# Nanobody changes at the strands and loop of a DUF2007 protein

The nanobody covered the exposed strands of its target, along with an adjoining loop and parts of the flanking helices. The target was a DUF2007 domain-containing protein from unclassified Actinomycetota, possibly a single domain of it.

Target sequence: MATKLVQVPVGEDRFQAQILAEACRAAGIHVELITGDDSGVDPVLGIIQGHRLLVRADDVERVRAILRRGGRSSS

Starting nanobody: QVQLQESGGGLVQAGGSLRLSCAASGTTFSLDSYGWYRQAPGKEREFVAAINSVGITKYADSVKGRFTISRDNAKNTVYLQMNSLKPEDTAVYYCAVDGGRDEAGDLEQYWGQGTQVTVSS

Structure prediction before any mutation:
């Protein structure tokens, strides 16, 4: 039985992507980071730039909330 | 139920070849797009190759010229032919199929369990 996962974009900065992945893990969310440097194009879905978090569908909204805080919520 | 079964992994000497297979069921195989990804211990998962329903392919730069993705619609199977293998190719290799996009536009996929490839020097 295959596992359903979602690729959530986390930008082009690998260091920031790792920080966000760690924040998700600290919240108890299982994530894998997919690197998207010069090979970040997903030819199946057209051009996808940047790094992505691979997460279970049930966790996607929690992950998005964390990314909003870590990405640009504090100004 | 979507099922993906990877096979063909194993131990091989540097410079050697392996062919990975991904047998799919519970999909509309001839209409779907498939990809291979890999992950070495302690590293991030990375894209390797993809093929869409009409046979258009894409490859990561690190494998271009050495790896070939193909599909056999009669057998509902995707292949990854891996030539000129290097120790750096050692990883668990995963097959994934696109399941569309969610309401936010993010890619949904179904993933297999992976097959180990070990390239010894």
């Amino acid at each position: 039985m295959a596992t359903k996962l979602v690729q959530v974009p986390v930008g082009e900065d690998r260091f920031q992507a790792q920080i966000l992945a760690e924040a998700c893990r600290a919240a108890g969310i299982h994530v894998e980071l997919i690197t998207g440097d010069d090979s970040g194009v997903d030819p199946v879905l057209g051009i996808i730039q940047g790094h992505r978090l691979l997460v279970r569908a049930d966790d996607v909204e929690r992950v998005r909330a964390i990314l909003r805080r870590g990405g640009r919520s504090s100004s | 139920q979507v099922q993906l079964q990877e096979s063909g992994g194993g131990l091989v000497q540097a410079g050697g070849s392996l062919r990975l297979s991904c047998a799919a069921s519970g999909t509309t195989f001839s209409l779907d797009s498939y990809g291979w990804y890999r992950q070495a211990p302690g590293k991030e998962r990375e894209f390797v190759a993809a093929i869409n329903s009409v046979g258009i392919t894409k490859y990561a730069d690190s494998v271009k010229g050495r790896f070939t993705i193909s599909r056999d619609n009669a057998k509902n199977t995707v292949y990854l032919q891996m030539n000129s293998l290097k120790p750096e190719d050692t990883a668990v290799y995963y097959c994934a199929v696109d399941g569309g996009r969610d309401e936010a536009g993010d890619l949904e996929q179904y993933w297999g369990q992976g097959t180990q490839v070990t390239v010894s020097s």

All structures and binding effects came from computation rather than measurement. Numbering is sequential along each chain, not an antibody scheme. Each variant was made from and compared with the parent sequence, the best design at that point.

## Tyrosine 110 to histidine

The binder's Tyr110, in CDR3, rested against target Ala2 and Lys4. Histidine there was predicted to weaken binding greatly. No reliable complex emerged, so a need for the larger, less polar ring was only a possibility.

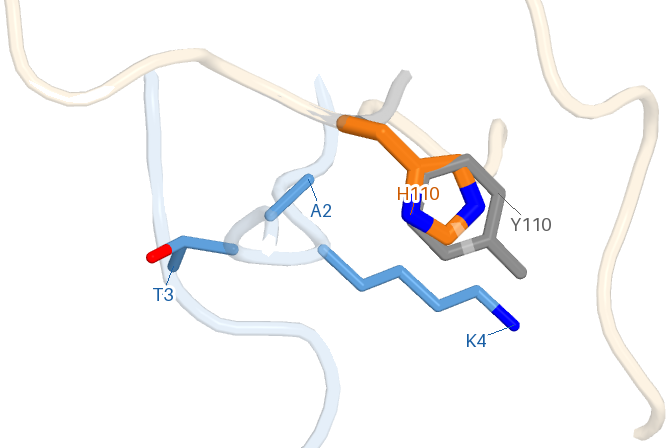
Tyrosine 110 (gray) to histidine (orange), overlaid on the parent's pose, with target Ala2, Thr3 and Lys4 (blue). In every panel, a dashed line is a polar contact in that particular model; the text follows the consensus of the predictions, so the two can differ.

## Tyrosine 34 to phenylalanine, arginine 101 to tryptophan, leucine 107 to valine

In CDR1, Tyr34 made no lasting contact. In CDR3, Arg101 grazed target Leu45, while Leu107 paired backbones with target Gln7 and lay against it and Leu45. The triple variant was a much poorer predicted binder. It could not be placed reliably, leaving the cause unresolved.

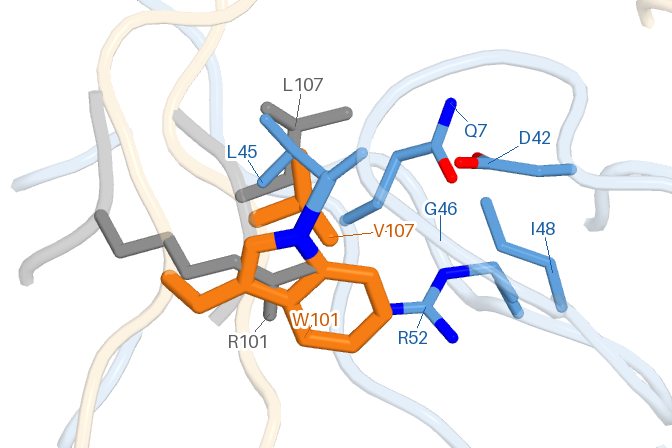
Leucine 107 to valine and arginine 101 to tryptophan, near target Gln7, Leu45 and Ile48.

## Aspartate 102 to asparagine, alanine 104 to tyrosine

In CDR3, Asp102 formed a salt bridge with Arg64 on a target helix, which the binder's Ala104 scarcely reached. Together, these changes were predicted to strengthen binding, and both entered the parent sequence. Asn102 gave up the bridge, but Tyr104 lay against target Val60, Glu61 and Arg64 and hydrogen-bonded to Glu61. Broader coverage of the helix probably outweighed the loss.

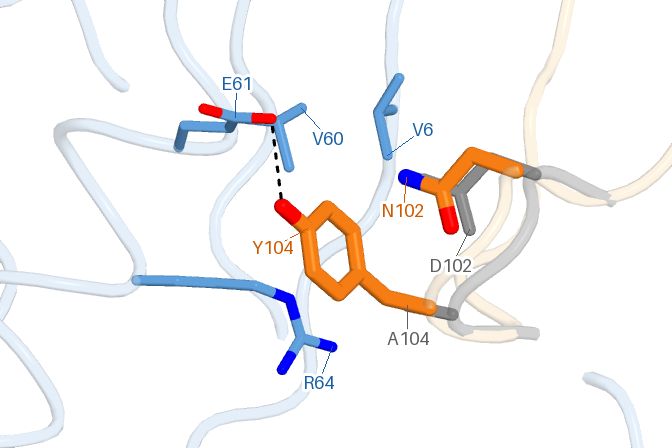
Alanine 104 to tyrosine and aspartate 102 to asparagine, with target Val6, Val60, Glu61 and Arg64.

## Tyrosine 104 to lysine

Lysine replaced the ring that covered target Val60, Glu61 and Arg64. Predicted binding weakened sharply. Lys104 formed a salt bridge with target Glu61, but the helix packing vanished, as did the hydrogen bond from binder Tyr37 to target Gln7. An exposed charge pair apparently could not replace the ring's broad contact.

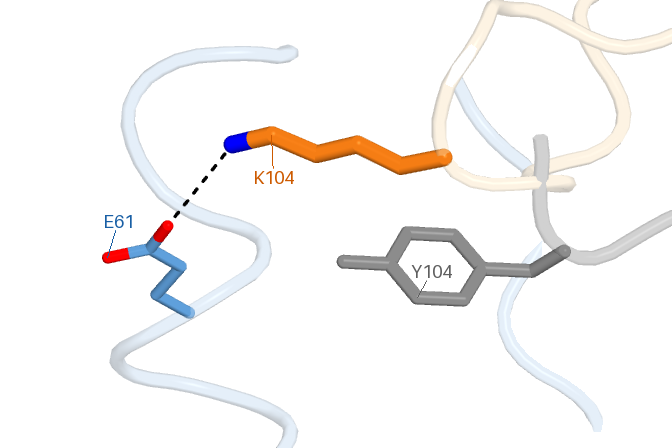
Tyrosine 104 to lysine beside target Glu61, with the parent overlaid on the new pose.

## Threonine 57 to leucine, arginine 101 to tryptophan

Thr57 in CDR2 had no stable contact, and the binder's Arg101 brushed target Gly46 and Ile47. This pair gave a poorer predicted binder. Trp101 settled against target Gly46 and Leu57 stayed unengaged, while binder Lys58 left target Asp42. The bulky indole may have disturbed the fit against the loop, although neither change was isolated.

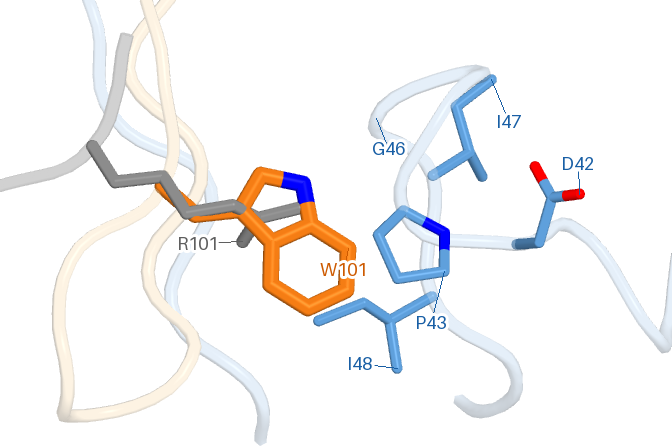
Arginine 101 to tryptophan, near target Asp42, Gly46 and Ile47.

## Aspartate 32 to tyrosine, valine 54 to glycine, aspartate 106 to glutamate

Asp32 in CDR1 and Val54 in CDR2 lacked steady contacts, whereas Asp106 in CDR3 touched target Val6 and Val8 and formed a salt bridge with Arg64. The combination was predicted to weaken binding. Glu106 kept those partners and the other two positions gained none, so the cost may have been indirect, perhaps from glycine loosening CDR2.

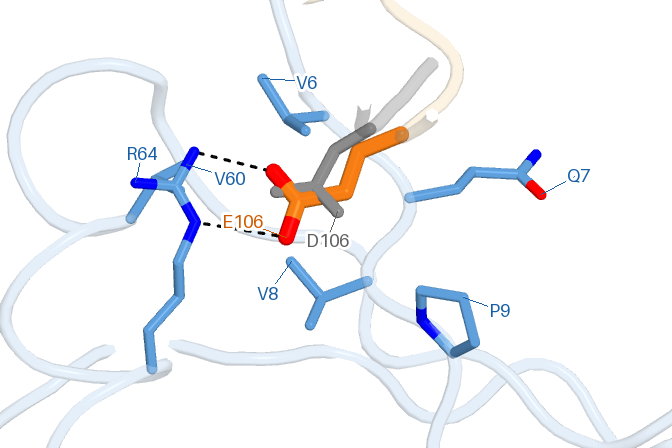
Aspartate 106 to glutamate, with target Val6, Val8 and Arg64.

## Tyrosine 104 to aspartate

The binder's Tyr104 still spanned the target helix and hydrogen-bonded to its Glu61. With aspartate, the variant was a poorer predicted binder. Asp104 bridged to target Arg64 but sat near the similarly charged Glu61. As with lysine, a charge seemed less suited than tyrosine to this patch of mixed charges.

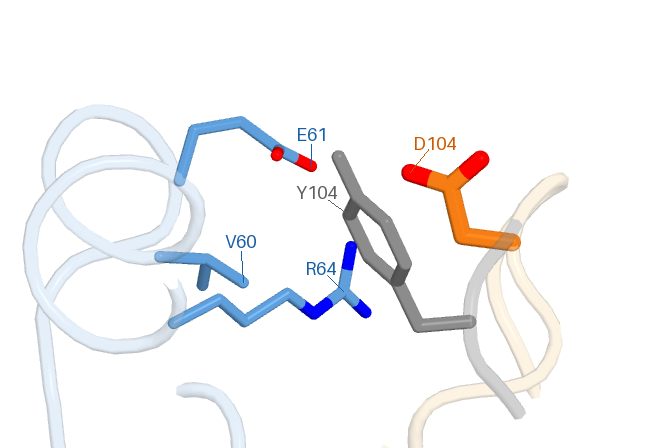
Tyrosine 104 to aspartate, with target Val60, Glu61 and Arg64.

## Leucine 31 to serine, glycine 99 to leucine, aspartate 106 to glutamate

Neither Leu31 in CDR1 nor Gly99 in CDR3 engaged the target steadily, while binder Asp106 met target Val6, Val8 and Arg64. This variant was a better predicted binder and became the parent sequence. Glu106 kept its salt bridge and added packing against target Arg64, Leu99 grazed target Lys4, and Ser31 remained unengaged. Glutamate's reach may have helped, but it had also appeared in a poorer variant and could not take sole credit.

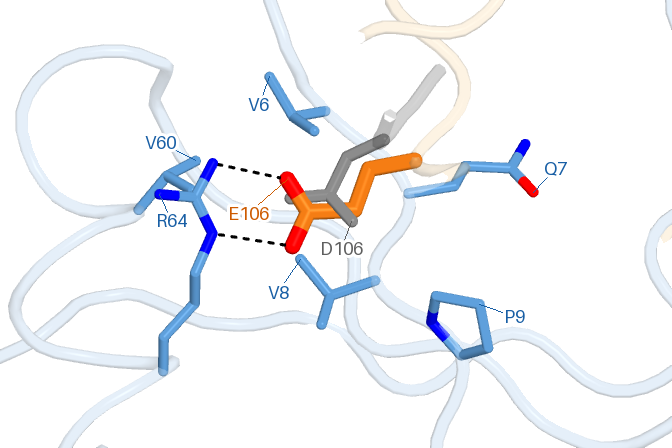
Aspartate 106 to glutamate, among target Val6, Val8, Val60 and Arg64.

## Aspartate 98 to glutamate, arginine 101 to tyrosine

In CDR3, Asp98 had no regular partner, and Arg101 skimmed target Gly46, Ile47 and Ile48. Changing both was predicted to weaken binding. Tyr101 leaned on target Ile48, and Glu98 just reached target Asp42. Bringing two acids together may have offset the new packing, though that contact was faint.

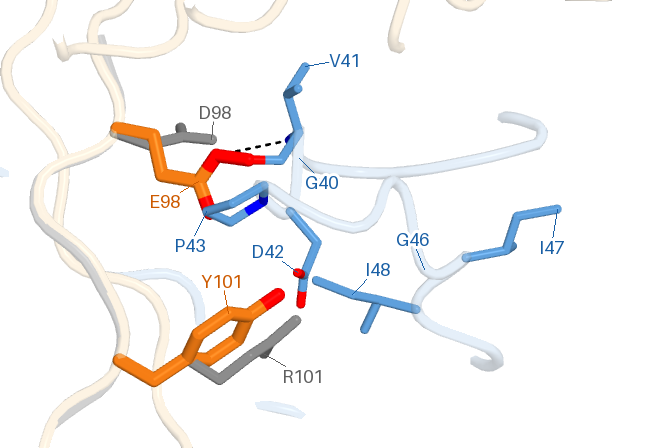
Arginine 101 to tyrosine and aspartate 98 to glutamate, near target Asp42, Gly46 and Ile48.

## Arginine 101 to lysine

Lysine preserved the charge where binder Arg101 lightly met target Gly46 through Ile48. Predicted binding was essentially unchanged, and the parent sequence kept arginine. Lys101 only brushed target Gly46, suggesting that either flexible, positive side chain was tolerated.

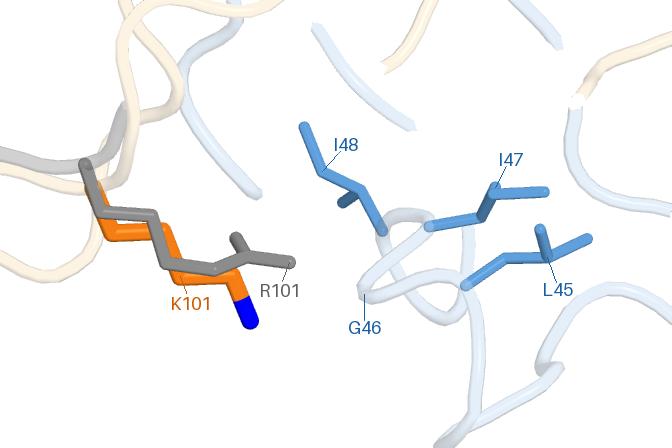
Arginine 101 to lysine, beside target Leu45 through Ile48.

## Tyrosine 34 to phenylalanine

This change removed the hydroxyl from binder Tyr34, which had no persistent target contact. On its own it was predicted to strengthen binding, and it was carried forward. Phe34 made no steady contact either, so direct interactions did not explain the gain. It may have altered packing within the nanobody.

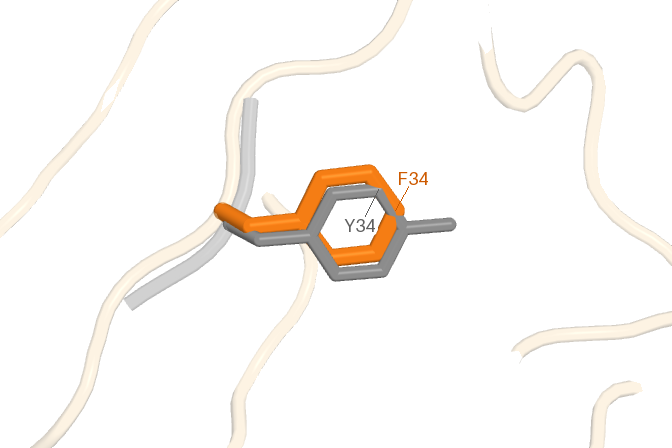
Tyrosine 34 to phenylalanine, with no target residue close enough to draw.

## Isoleucine 56 to threonine

Ile56 in CDR2 sat against Val44 in the target loop. Threonine made the variant a poorer predicted binder. That contact disappeared, along with binder Phe47's packing against target Ile47 and binder Lys58's salt bridge to target Asp38. The smaller, polar side chain probably supported this partly hydrophobic loop less well.

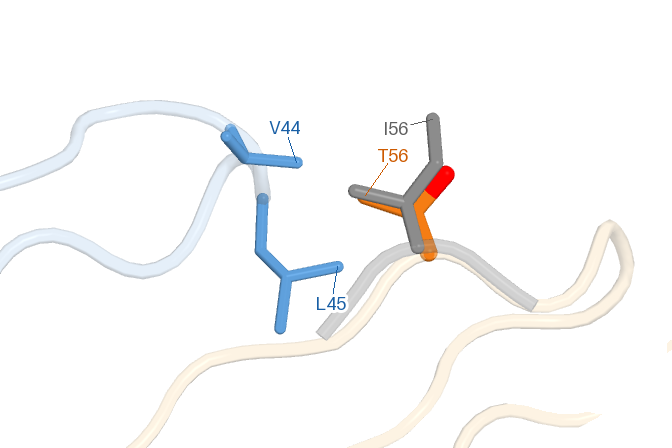
Isoleucine 56 to threonine, with target Val44 and Leu45.

## Lysine 58 to phenylalanine, asparagine 102 to glutamate, glutamate 108 to aspartate

Lys58 in CDR2 formed salt bridges with target Asp38 and Asp42 and touched Leu45 and Gln49. In CDR3, Asn102 grazed target Arg64 and Glu108 rested on target Val6. These changes were predicted to weaken binding severely. Phe58 scarcely reached target Val41, Glu102 had no stable partner, and Asp108 only brushed target Leu5 and Val6. Removing the positive charge beside the loop's acids was a likely contributor, though it was not tested alone.

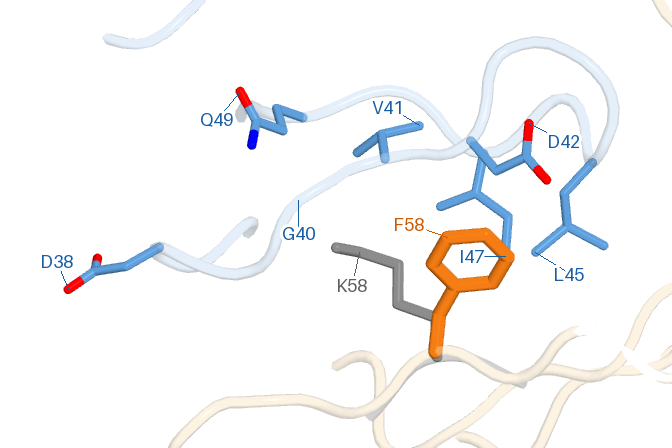
Lysine 58 to phenylalanine, with target Asp38, Val41, Asp42 and Gln49.

## Threonine 57 to glycine, tyrosine 104 to phenylalanine, tyrosine 110 to phenylalanine

On the binder, Thr57 skimmed target Leu45, Tyr104 lay on target Arg64, and Tyr110 covered target Ala2 through Lys4. The result was a poorer predicted binder. Both rings kept their partners, but Gly57 made no contact and neighbouring Ile56 lost target Val44. A more flexible CDR2 was a plausible cause, although the missing hydroxyls could also have mattered.

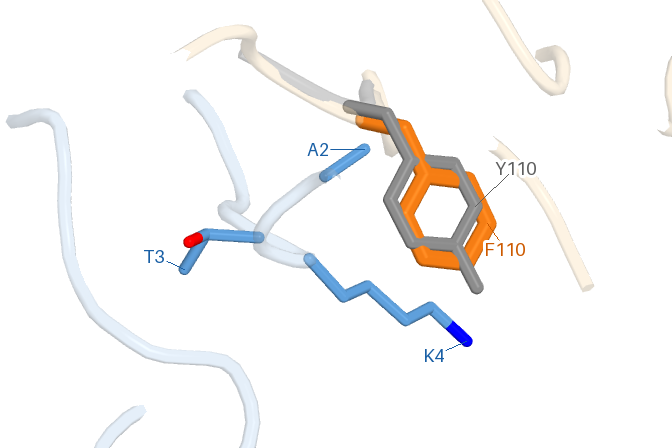
Tyrosine 110 to phenylalanine, with target Ala2, Thr3 and Lys4.

## Leucine 107 to valine

The binder's Leu107 paired backbones with target Gln7 and nestled against it and Ile48. Shortening it to valine was predicted to weaken binding greatly. The backbone hydrogen bond survived, but both packing contacts were lost. Leucine's length probably let it link the target's strand and loop.

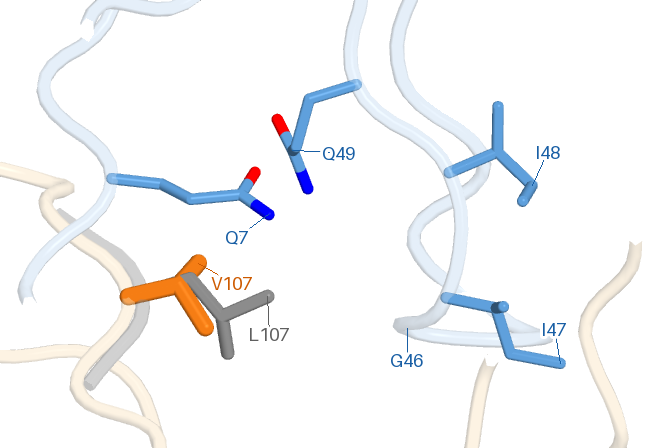
Leucine 107 to valine, with target Gln7, Ile47 and Ile48.

## Isoleucine 56 to glutamine, threonine 57 to isoleucine, tyrosine 104 to aspartate

In the parent sequence, Ile56 met target Val44, Thr57 grazed target Leu45, and Tyr104 rested on target Arg64. This variant was a far poorer predicted binder. Asp104 gained a salt bridge to target Arg64, but both CDR2 positions disengaged, and binder Val2 and Leu4 lost target Ala2. The costs seen earlier on replacing Ile56 and Tyr104 may have combined.

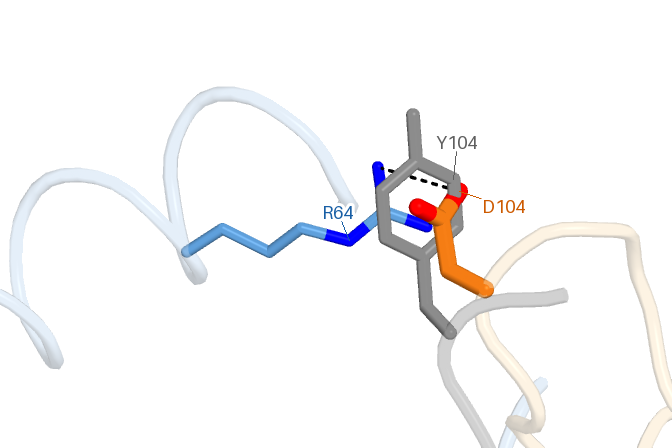
Tyrosine 104 to aspartate, beside target Arg64.

## The resulting design and the target's preferences

The best design was the variant made by changing tyrosine 34 to phenylalanine alone. It also inherited Ser31, Leu99, Asn102, Tyr104 and Glu106, and was a far better predicted binder than the starting nanobody, with a confidently modelled interface.

Final sequence: QVQLQESGGGLVQAGGSLRLSCAASGTTFSSDSFGWYRQAPGKEREFVAAINSVGITKYADSVKGRFTISRDNAKNTVYLQMNSLKPEDTAVYYCAVDLGRNEYGELEQYWGQGTQVTVSS

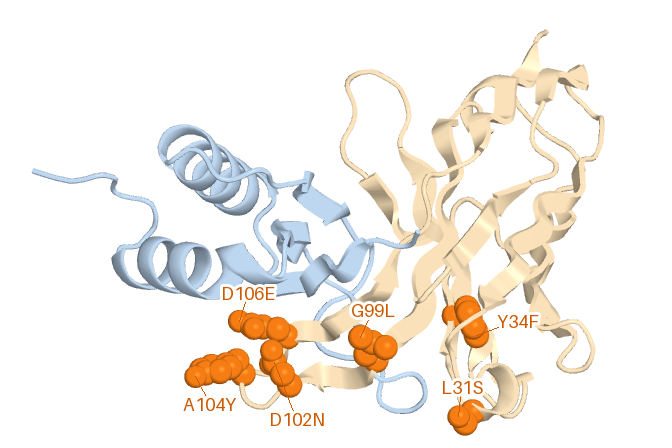
The final complex, with the target pale blue, the binder pale orange and side chains that differ from the start as orange spheres.

The predictions favored a binder built on backbone pairing. Its Leu107, Gln109 and Trp111 ran along target Gln7, Leu5 and Thr3, while framework Arg45 paired with target Leu33 and Thr35, and framework Glu44 bridged to target Arg14.

Around that core, they favored leucine's reach at binder position 107, tyrosine at 110 over the target's N-terminus, and tyrosine at 104 with an acid at 106 beside target Arg64. The target loop was best matched by the binder's hydrophobic Ile56 and positive Lys58, with arginine or lysine at 101. Phenylalanine was preferred at 34 despite making no steady contact.

The predictions argued against shortening Leu107, placing histidine at 110, making position 56 polar, or trading the ring at 104 for a charge, even one that formed a salt bridge. Aromatics at 58 or 101 and new glycines in CDR2 also fared poorly, although they were tried only alongside other changes.